# Mutating a minibinder against a Sedimenticola DUF4124 protein

A tyrosine on a β-strand marked the binding site on the target, a DUF4124 domain-containing protein from Sedimenticola. The site also took in neighboring loops and helices, and the starting design was a 63-residue minibinder.

Target sequence: MLRKVICLLLSLGGVWWGLADGAVYRWVDENGRTQFGDRPPAGRSAEELQIKSRPTPGSDGTDAPANAEQRRELQQRMLDAYRDEREAKQQAREKKAAQEAKRKRACTQAKDQLRSFEAAGALYKLQPDGSRRYLSDQEYQAVLRKTRERVKQYCRSGG

Starting binder: MEELKKRAKEFIKEKDFDGLEELLKENLGDNFDYVFLDVDGKPKSGVIYEKDDNIQIFFIDLD

The two are predicted to dock like this:
């Protein structure tokens, strides 16, 4: 029982929102070197990188393999973040729809249960010897109260 | 729940109400109650139980 709850805590441990920003900026530092980062220094002009097909021109036209791999990694991270966000939104919509369907079924059942108890000629319990013990007025009203509480619980759109 | 209803119906038909009580206790815990009723000539058993502060009710159609 307790071990299943631990899985929910692990899913909350990521800093997905800060890492999912995805923007990469390019600027030239004071030494004339091209720099990349999540946030450019204040007071410098910076170009936000287009991840599509436009490469940022290098000064020599051919960059080292490490620079190309860094750009590929950043592109992959952005694509993964978009996919993860889309999947999370889809799962949230499916969960919300399933919960609403369950509540509507419970509402219909609660109304039918209330109708059955109200329409019954008598409510009784069977004793071990097969005889009937009919419910007192207080017991009958308790059953109705519990059933009316279910109707209130599932059939009100108090959200 | 469908299997629980089937088993409970068998106990009721056999008039084994001690067996019914044990079945319901094993599946629903100690916080349950049940009543019998007739609605328009159709006998039913209503099982009321509480789980996690929620009241649950289901019927067993005896006909």
């Amino acid at each position: 029982m307790l071990r299943k709850v631990i899985c929910l805590l692990l899913s909350l441990g990521g800093v997905w929102w800060g890492l999912a920003d995805g923007a990469v900026y390019r600027w030239v530092d004071e030494n004339g070197r091209t720099q990349f980062g999540d946030r450019p220094p204040a007071g410098r002009s910076a170009e936000e990188l287009q991840i599509k097909s436009r490469p940022t021109p290098g000064s020599d036209g051919t960059d080292a393999p490490a620079n190309a791999e860094q750009r590929r990694e950043l592109q992959q991270r952005m694509l993964d973040a978009y996919r993860d966000e889309r999947e999370a939104k889809q799962q949230a919509r499916e969960k919300k729809a399933a919960q609403e369907a369950k509540r509507k079924r419970a509402c219909t059942q609660a109304k039918d249960q209330l109708r059955s108890f109200e329409a019954a000629g008598a409510l009784y319990k069977l004793q071990p010897d097969g005889s009937r013990r009919y419910l007192s007025d207080q017991e009958y009203q308790a059953v109705l109260r519990k059933t009316r509480e279910r109707v209130k619980q599932y059939c009100r759109s108090g959200g | 729940m469908e299997e629980l209803k089937k088993r409970a119906k068998e106990f009721i038909k056999e008039k084994d109400f001690d067996g019914l009580e044990e079945l319901l206790k094993e599946n629903l815990g100690d916080n349950f109650d049940y009543v019998f009723l007739d609605v328009d000539g159709k006998p039913k058993s209503g099982v009321i139980y509480e789980k996690d502060d929620n009241i649950q009710i289901f019927f067993i159609d005896l006909d």

All structures and outcomes below were computed, and none was tested experimentally. Each candidate carried one mutation and was compared with the baseline, the best design up to that point.

## F36E

Phe36, on the binder's first strand, formed a backbone hydrogen bond with target Tyr124 and lay against Tyr124 and Leu126. The F36E variant was predicted to be far less able to bind. No reliable binding geometry emerged, so new contacts could not be assigned. A carboxylate was probably a poor substitute for a ring on this largely nonpolar surface.

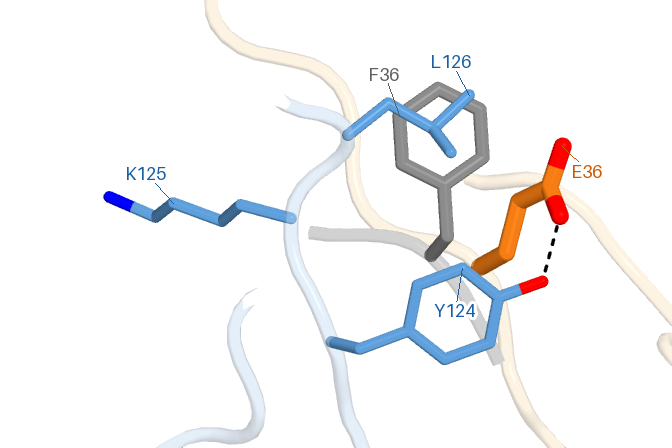
F36E near target Tyr124, Lys125 and Leu126, with the old side chain in gray, the new one in orange and target residues in blue. Throughout, dashed lines are the polar contacts of just the one model drawn; the description keeps to bonds found in a majority of the models.

## V35D

The adjacent binder residue, Val35, touched target Phe117 and Leu135. V35D weakened predicted binding, and the binder again could not be placed with confidence. Burying a charge against these hydrophobic residues would be costly, and aspartate also suits strands less well than valine.

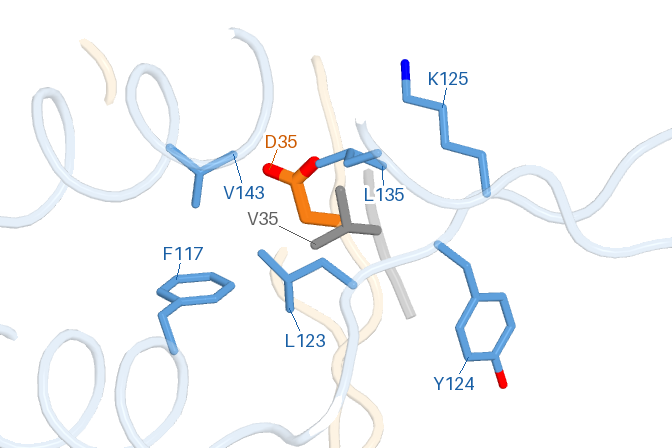
V35D overlaid on the baseline complex, near target Phe117, Leu123 and Leu135.

## N54D

Asn54, on the binder's third strand, had no consistent contact with the target. The N54D change was neutral for modelled binding. Asp54 showed a hydrogen bond through its backbone to target Arg150, an interaction that does not require a particular side chain. The starting design remained the baseline.

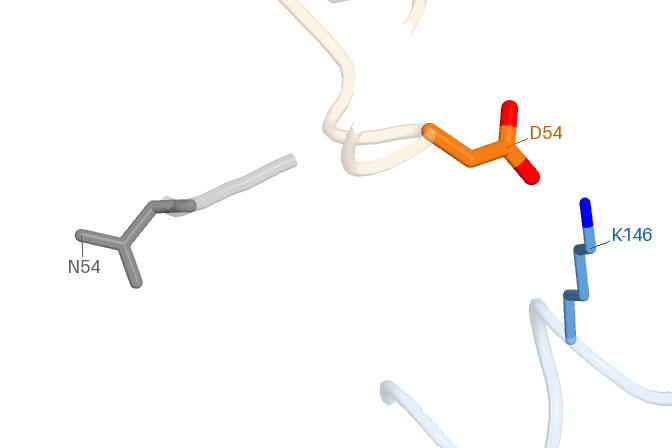
N54D with target Lys146.

## D38E

Asp38, on the binder's first strand, only grazed target Ala120, Gly121, Ala122 and Arg132. With D38E swapped in, the design became a much stronger predicted binder and the new baseline.

Glu38 made backbone hydrogen bonds with target Gly121 and Ala122 and rested against Ala122, Tyr124 and Tyr134. It also formed a salt bridge with Arg132 and a hydrogen bond to Tyr134, while the backbone of binder Gly41 bonded to Arg132. Since the charge was unchanged, the gain may have come from longer reach or from glutamate's greater compatibility with a strand.

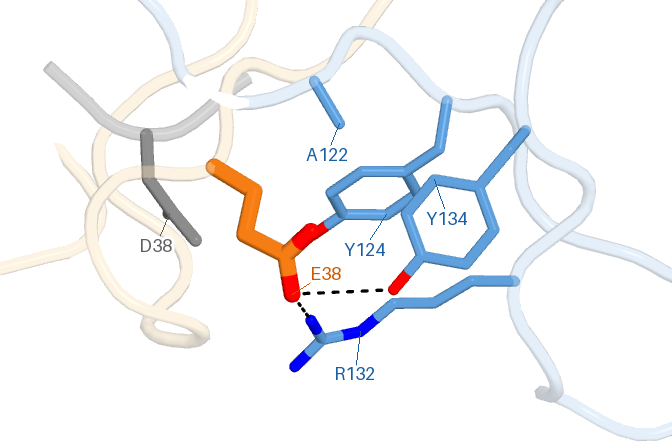
D38E with target Ala122, Tyr124, Arg132 and Tyr134.

## V39L

Binder Val39 made only marginal contact with target Ala119, Ala120 and Gly121. The V39L variant was expected to bind better, and it was carried forward together with D38E.

Leu39 settled against target Ser116, Ala119 and Ala120, its extra length probably letting it cover these small helical residues. The binder also shifted. Its Lys15 reached target Gly130, its Ile48 reached Val143, and the backbone of its Tyr34 bonded to Lys125. In exchange, binder Leu37 left Ser116 and Glu38 lost its backbone bonds to Gly121 and Ala122, so the benefit may have reflected the whole rearrangement.

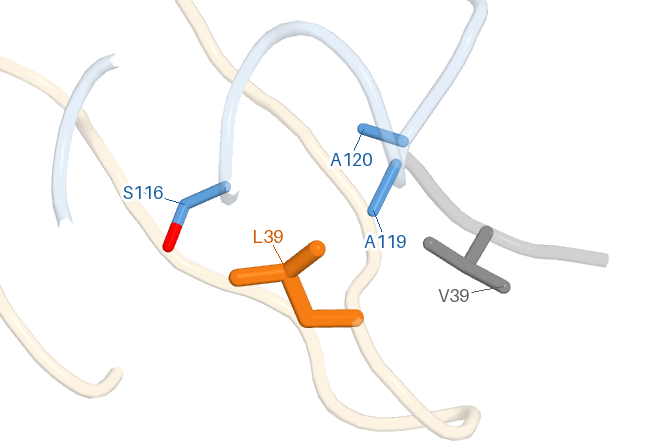
V39L with target Ser116, Ala119 and Ala120.

## F59L

Phe59, on the binder's third strand, covered target Gln113, Ser116 and Phe117. F59L reduced predicted binding and was not kept. Leu59 retained only the Phe117 contact, suggesting that the broad ring was needed to span this face of the helix.

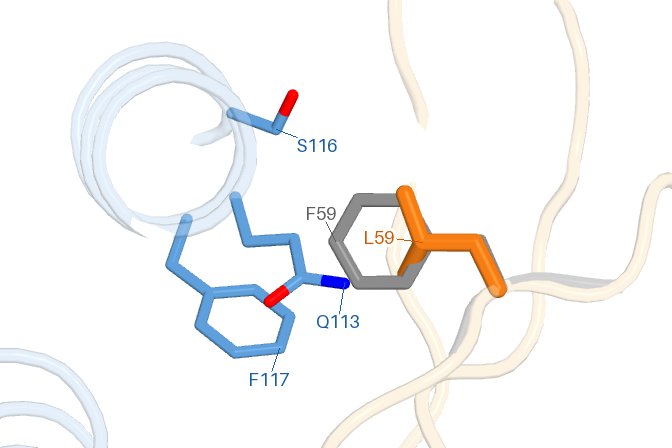
F59L with target Gln113, Ser116 and Phe117.

## I57N

Binder Ile57 sat among target Gln113, Phe117, Thr147 and Arg150, with a backbone hydrogen bond to Gln113. The I57N change severely hurt modelled binding.

Asn57 still touched and hydrogen-bonded to Gln113 but lost the other partners. Nearby, binder Ile55 separated from target Glu149, and binder Gln56 lost its hydrogen bond to Arg150. A small polar amide apparently could not replace a hydrophobic side chain wedged between the target's helices.

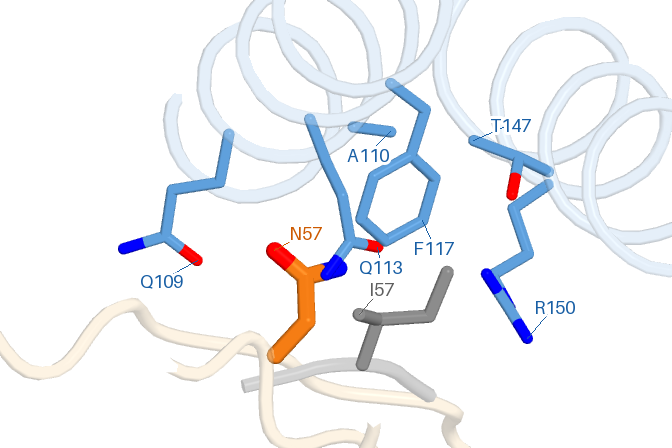
I57N with target Gln113, Phe117, Thr147 and Arg150.

## F17L

Phe17, on the binder's second helix, rested on target Leu126, Gln127 and Pro128. Swapping in F17L produced a far weaker predicted binder.

Leu17 touched the same residues, but the binder moved. Its Leu39 lost target Ser116 and Ala119 and its Phe36 lost Lys125, while Leu37 regained Ser116 and Glu38 regained its backbone bonds to Gly121 and Ala122. The contacts at position 17 did not explain the size of the loss, although a flat ring may have held the binder in place better than a branched chain.

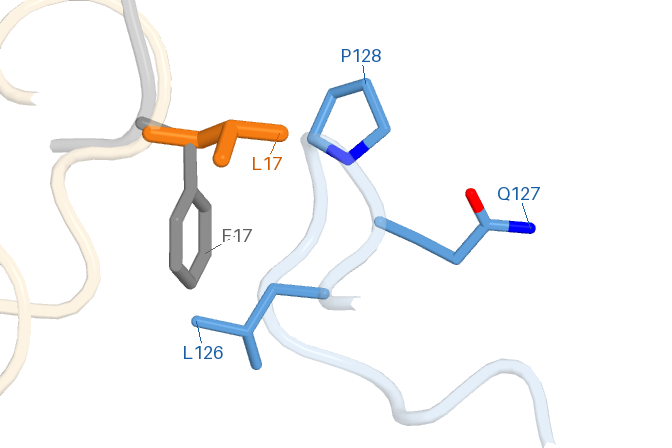
F17L with target Leu126, Gln127 and Pro128.

## N54L

In the current baseline, binder Asn54 touched target Gln153. The N54L variant was predicted to be just as able to bind. Leu54 kept that contact, which suggested that it did not depend on a polar side chain. Asn54 was retained.

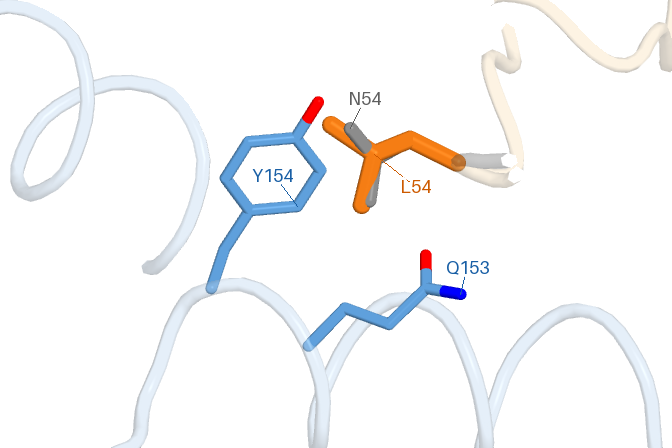
N54L with target Gln153 and Tyr154.

## G46A

Gly46, on the binder's second strand, made no persistent contact with the target. G46A left expected binding about where it was and was not adopted. The added methyl group reached target Phe117, while binder Gln56 lost its hydrogen bond to Arg150. These small changes may have offset each other.

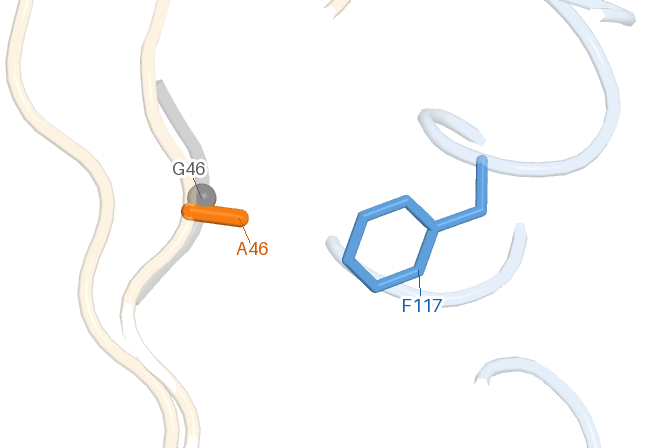
G46A with target Phe117.

## F17Y

This candidate added a hydroxyl to binder Phe17, the ring lying against target Leu126, Gln127 and Pro128. The F17Y change was neutral for predicted binding, and the baseline stood.

Tyr17 kept Leu126 and Gln127 but not Pro128, and binder Lys15 lost Gly130. Taken with F17L, this suggested that an aromatic ring mattered more here than the exact set of residues touched.

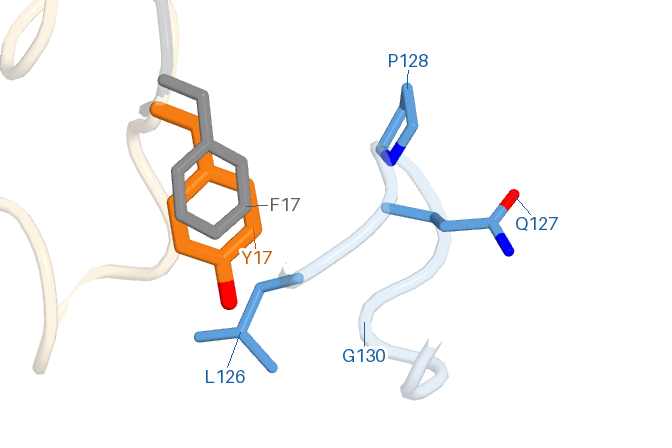
F17Y with target Leu126, Gln127, Pro128 and Gly130.

## I12Y

Ile12, on the binder's first helix, just brushed target Leu126. With I12Y in place, the design was a weaker binder in the prediction and was set aside.

Tyr12 lay against Leu126 and hydrogen-bonded to target Tyr124, but the binder shifted. Its Tyr34 traded a backbone bond to target Lys125 for packing contact, Phe36 lost Lys125, and Leu39 lost Ser116. Binder Leu37 regained Ser116, and Glu38 its bond to Gly121. The bulky ring probably made its own contacts at the expense of a better overall fit.

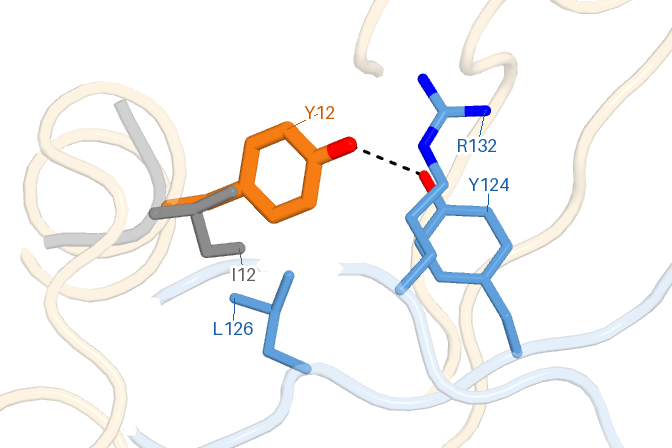
I12Y with target Tyr124, Leu126 and Arg132.

## F36Y

Binder Phe36 now lay along target Tyr124, Lys125 and Leu126, still backbone-bonded to Tyr124. The F36Y variant was expected to bind about as well as the baseline, which was kept.

Tyr36 preserved all these interactions, although binder Lys15 lost target Gly130 and binder Phe17 lost Gln127. In contrast to glutamate, tyrosine retained the ring that this surface appeared to favor.

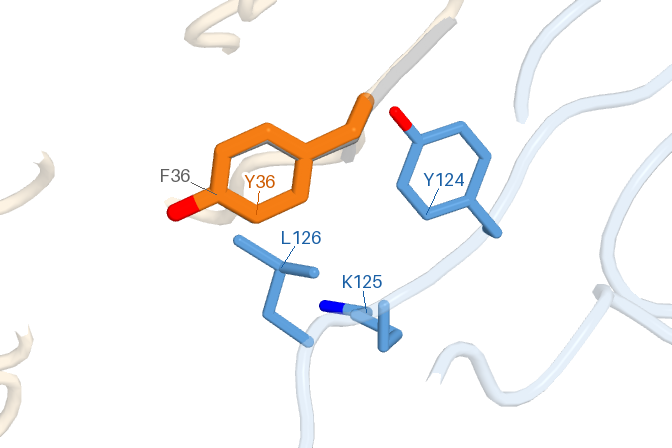
F36Y with target Tyr124, Lys125 and Leu126.

## E38V

Since the shift that accompanied V39L, binder Glu38 had only skimmed target Ala120 and Arg132. E38V left modelled binding essentially unchanged and was not adopted. Val38 made similarly faint contact with Ala120, Tyr124 and Arg132. The interactions first seen with D38E were apparently no longer needed in this arrangement.

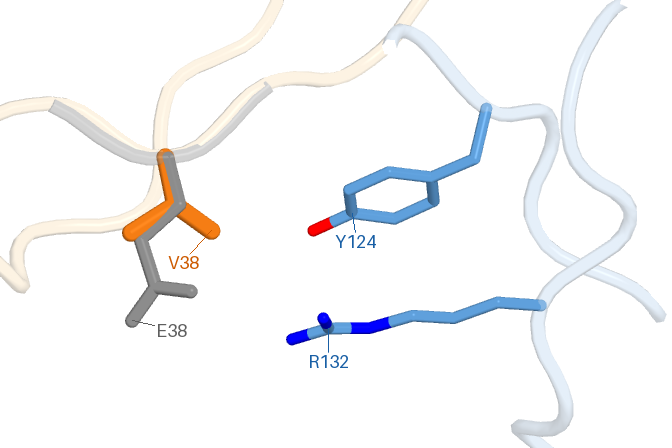
E38V with target Tyr124 and Arg132.

## E38L

A larger hydrophobic residue next replaced binder Glu38, with its light contacts to target Ala120 and Arg132. The E38L change was neutral for predicted binding. Like valine, Leu38 only grazed Ala120, Tyr124 and Arg132, consistent with a position that had become peripheral. Glu38 stayed.

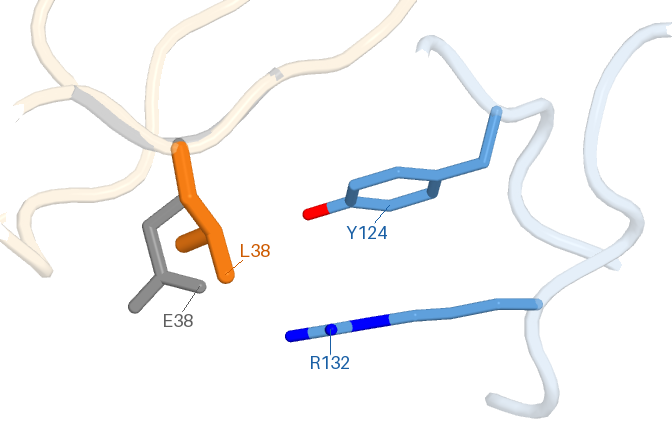
E38L with target Tyr124 and Arg132.

## N54Q

This mutation lengthened binder Asn54, which touched target Gln153, by a methylene group. With N54Q swapped in, the design was predicted to bind much like the baseline, and it was not carried forward. Gln54 kept Gln153 and added a hydrogen bond to target Tyr154. That bond probably gained little over the bonds both groups could make with water.

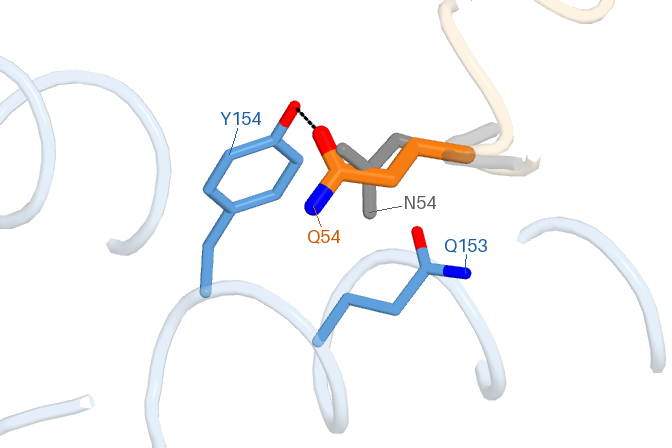
N54Q with target Gln153 and Tyr154.

## Y34F

Tyr34, on the binder's first strand, hydrogen-bonded through its backbone to target Lys125. The Y34F variant was computed to be just as able to bind and did not replace the baseline. Phe34 kept the bond, as expected of a backbone interaction, and binder Ile48 gained contact with target Lys146. The hydroxyl appeared dispensable.

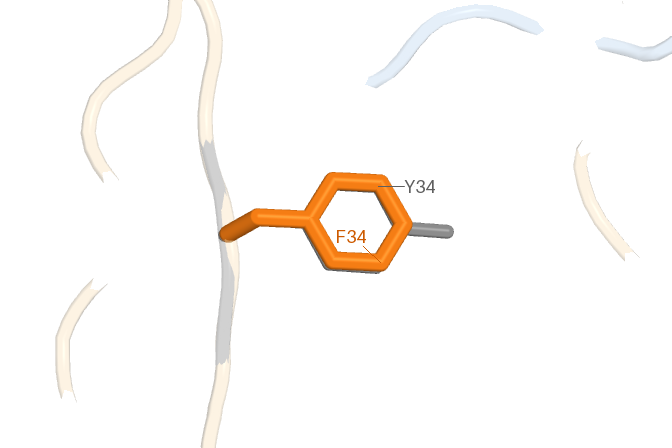
Y34F, with no target residue close enough to be drawn.

## The final design

The best design carried D38E and V39L. It was predicted to bind far better than the starting design, with a confidently modelled interface.

Final binder: MEELKKRAKEFIKEKDFDGLEELLKENLGDNFDYVFLELDGKPKSGVIYEKDDNIQIFFIDLD

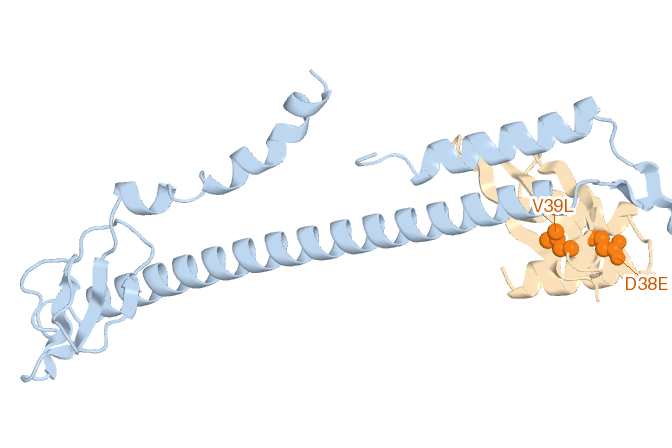
The final complex, with the target in pale blue, the binder in pale orange and side chains that differ from the start as orange spheres.

## What the target wants from a binder

Along the target's Tyr124–Pro128 stretch, the predictions favored backbone pairing with Tyr124 and aromatic residues, either phenylalanine or tyrosine, at binder positions 17 and 36. Binder Asp33 added a salt bridge to target Lys125, though it was never varied.

Against the target's helices, they favored hydrophobic side chains large enough to span the surface: binder Ile57 between Phe117 and Thr147, Phe59 across Gln113, Ser116 and Phe117, and Leu39 over Ser116, Ala119 and Ala120. Binder Val35, which ended up against target Leu123 and Leu135, was also preferred to a charged replacement. At position 38, glutamate far outperformed aspartate in the starting design, but valine and leucine served equally well once Leu39 was present. Positions 34, 46 and 54 tolerated the mutations tried.

The predictions disfavored acidic residues at binder positions 35 and 36, a small polar residue at 57, leucine in place of the ring at 17 or 59, and a bulky tyrosine at 12. An added hydrogen bond did not by itself improve predicted binding, and the hydrophobic fit of the binder as a whole appeared to matter more.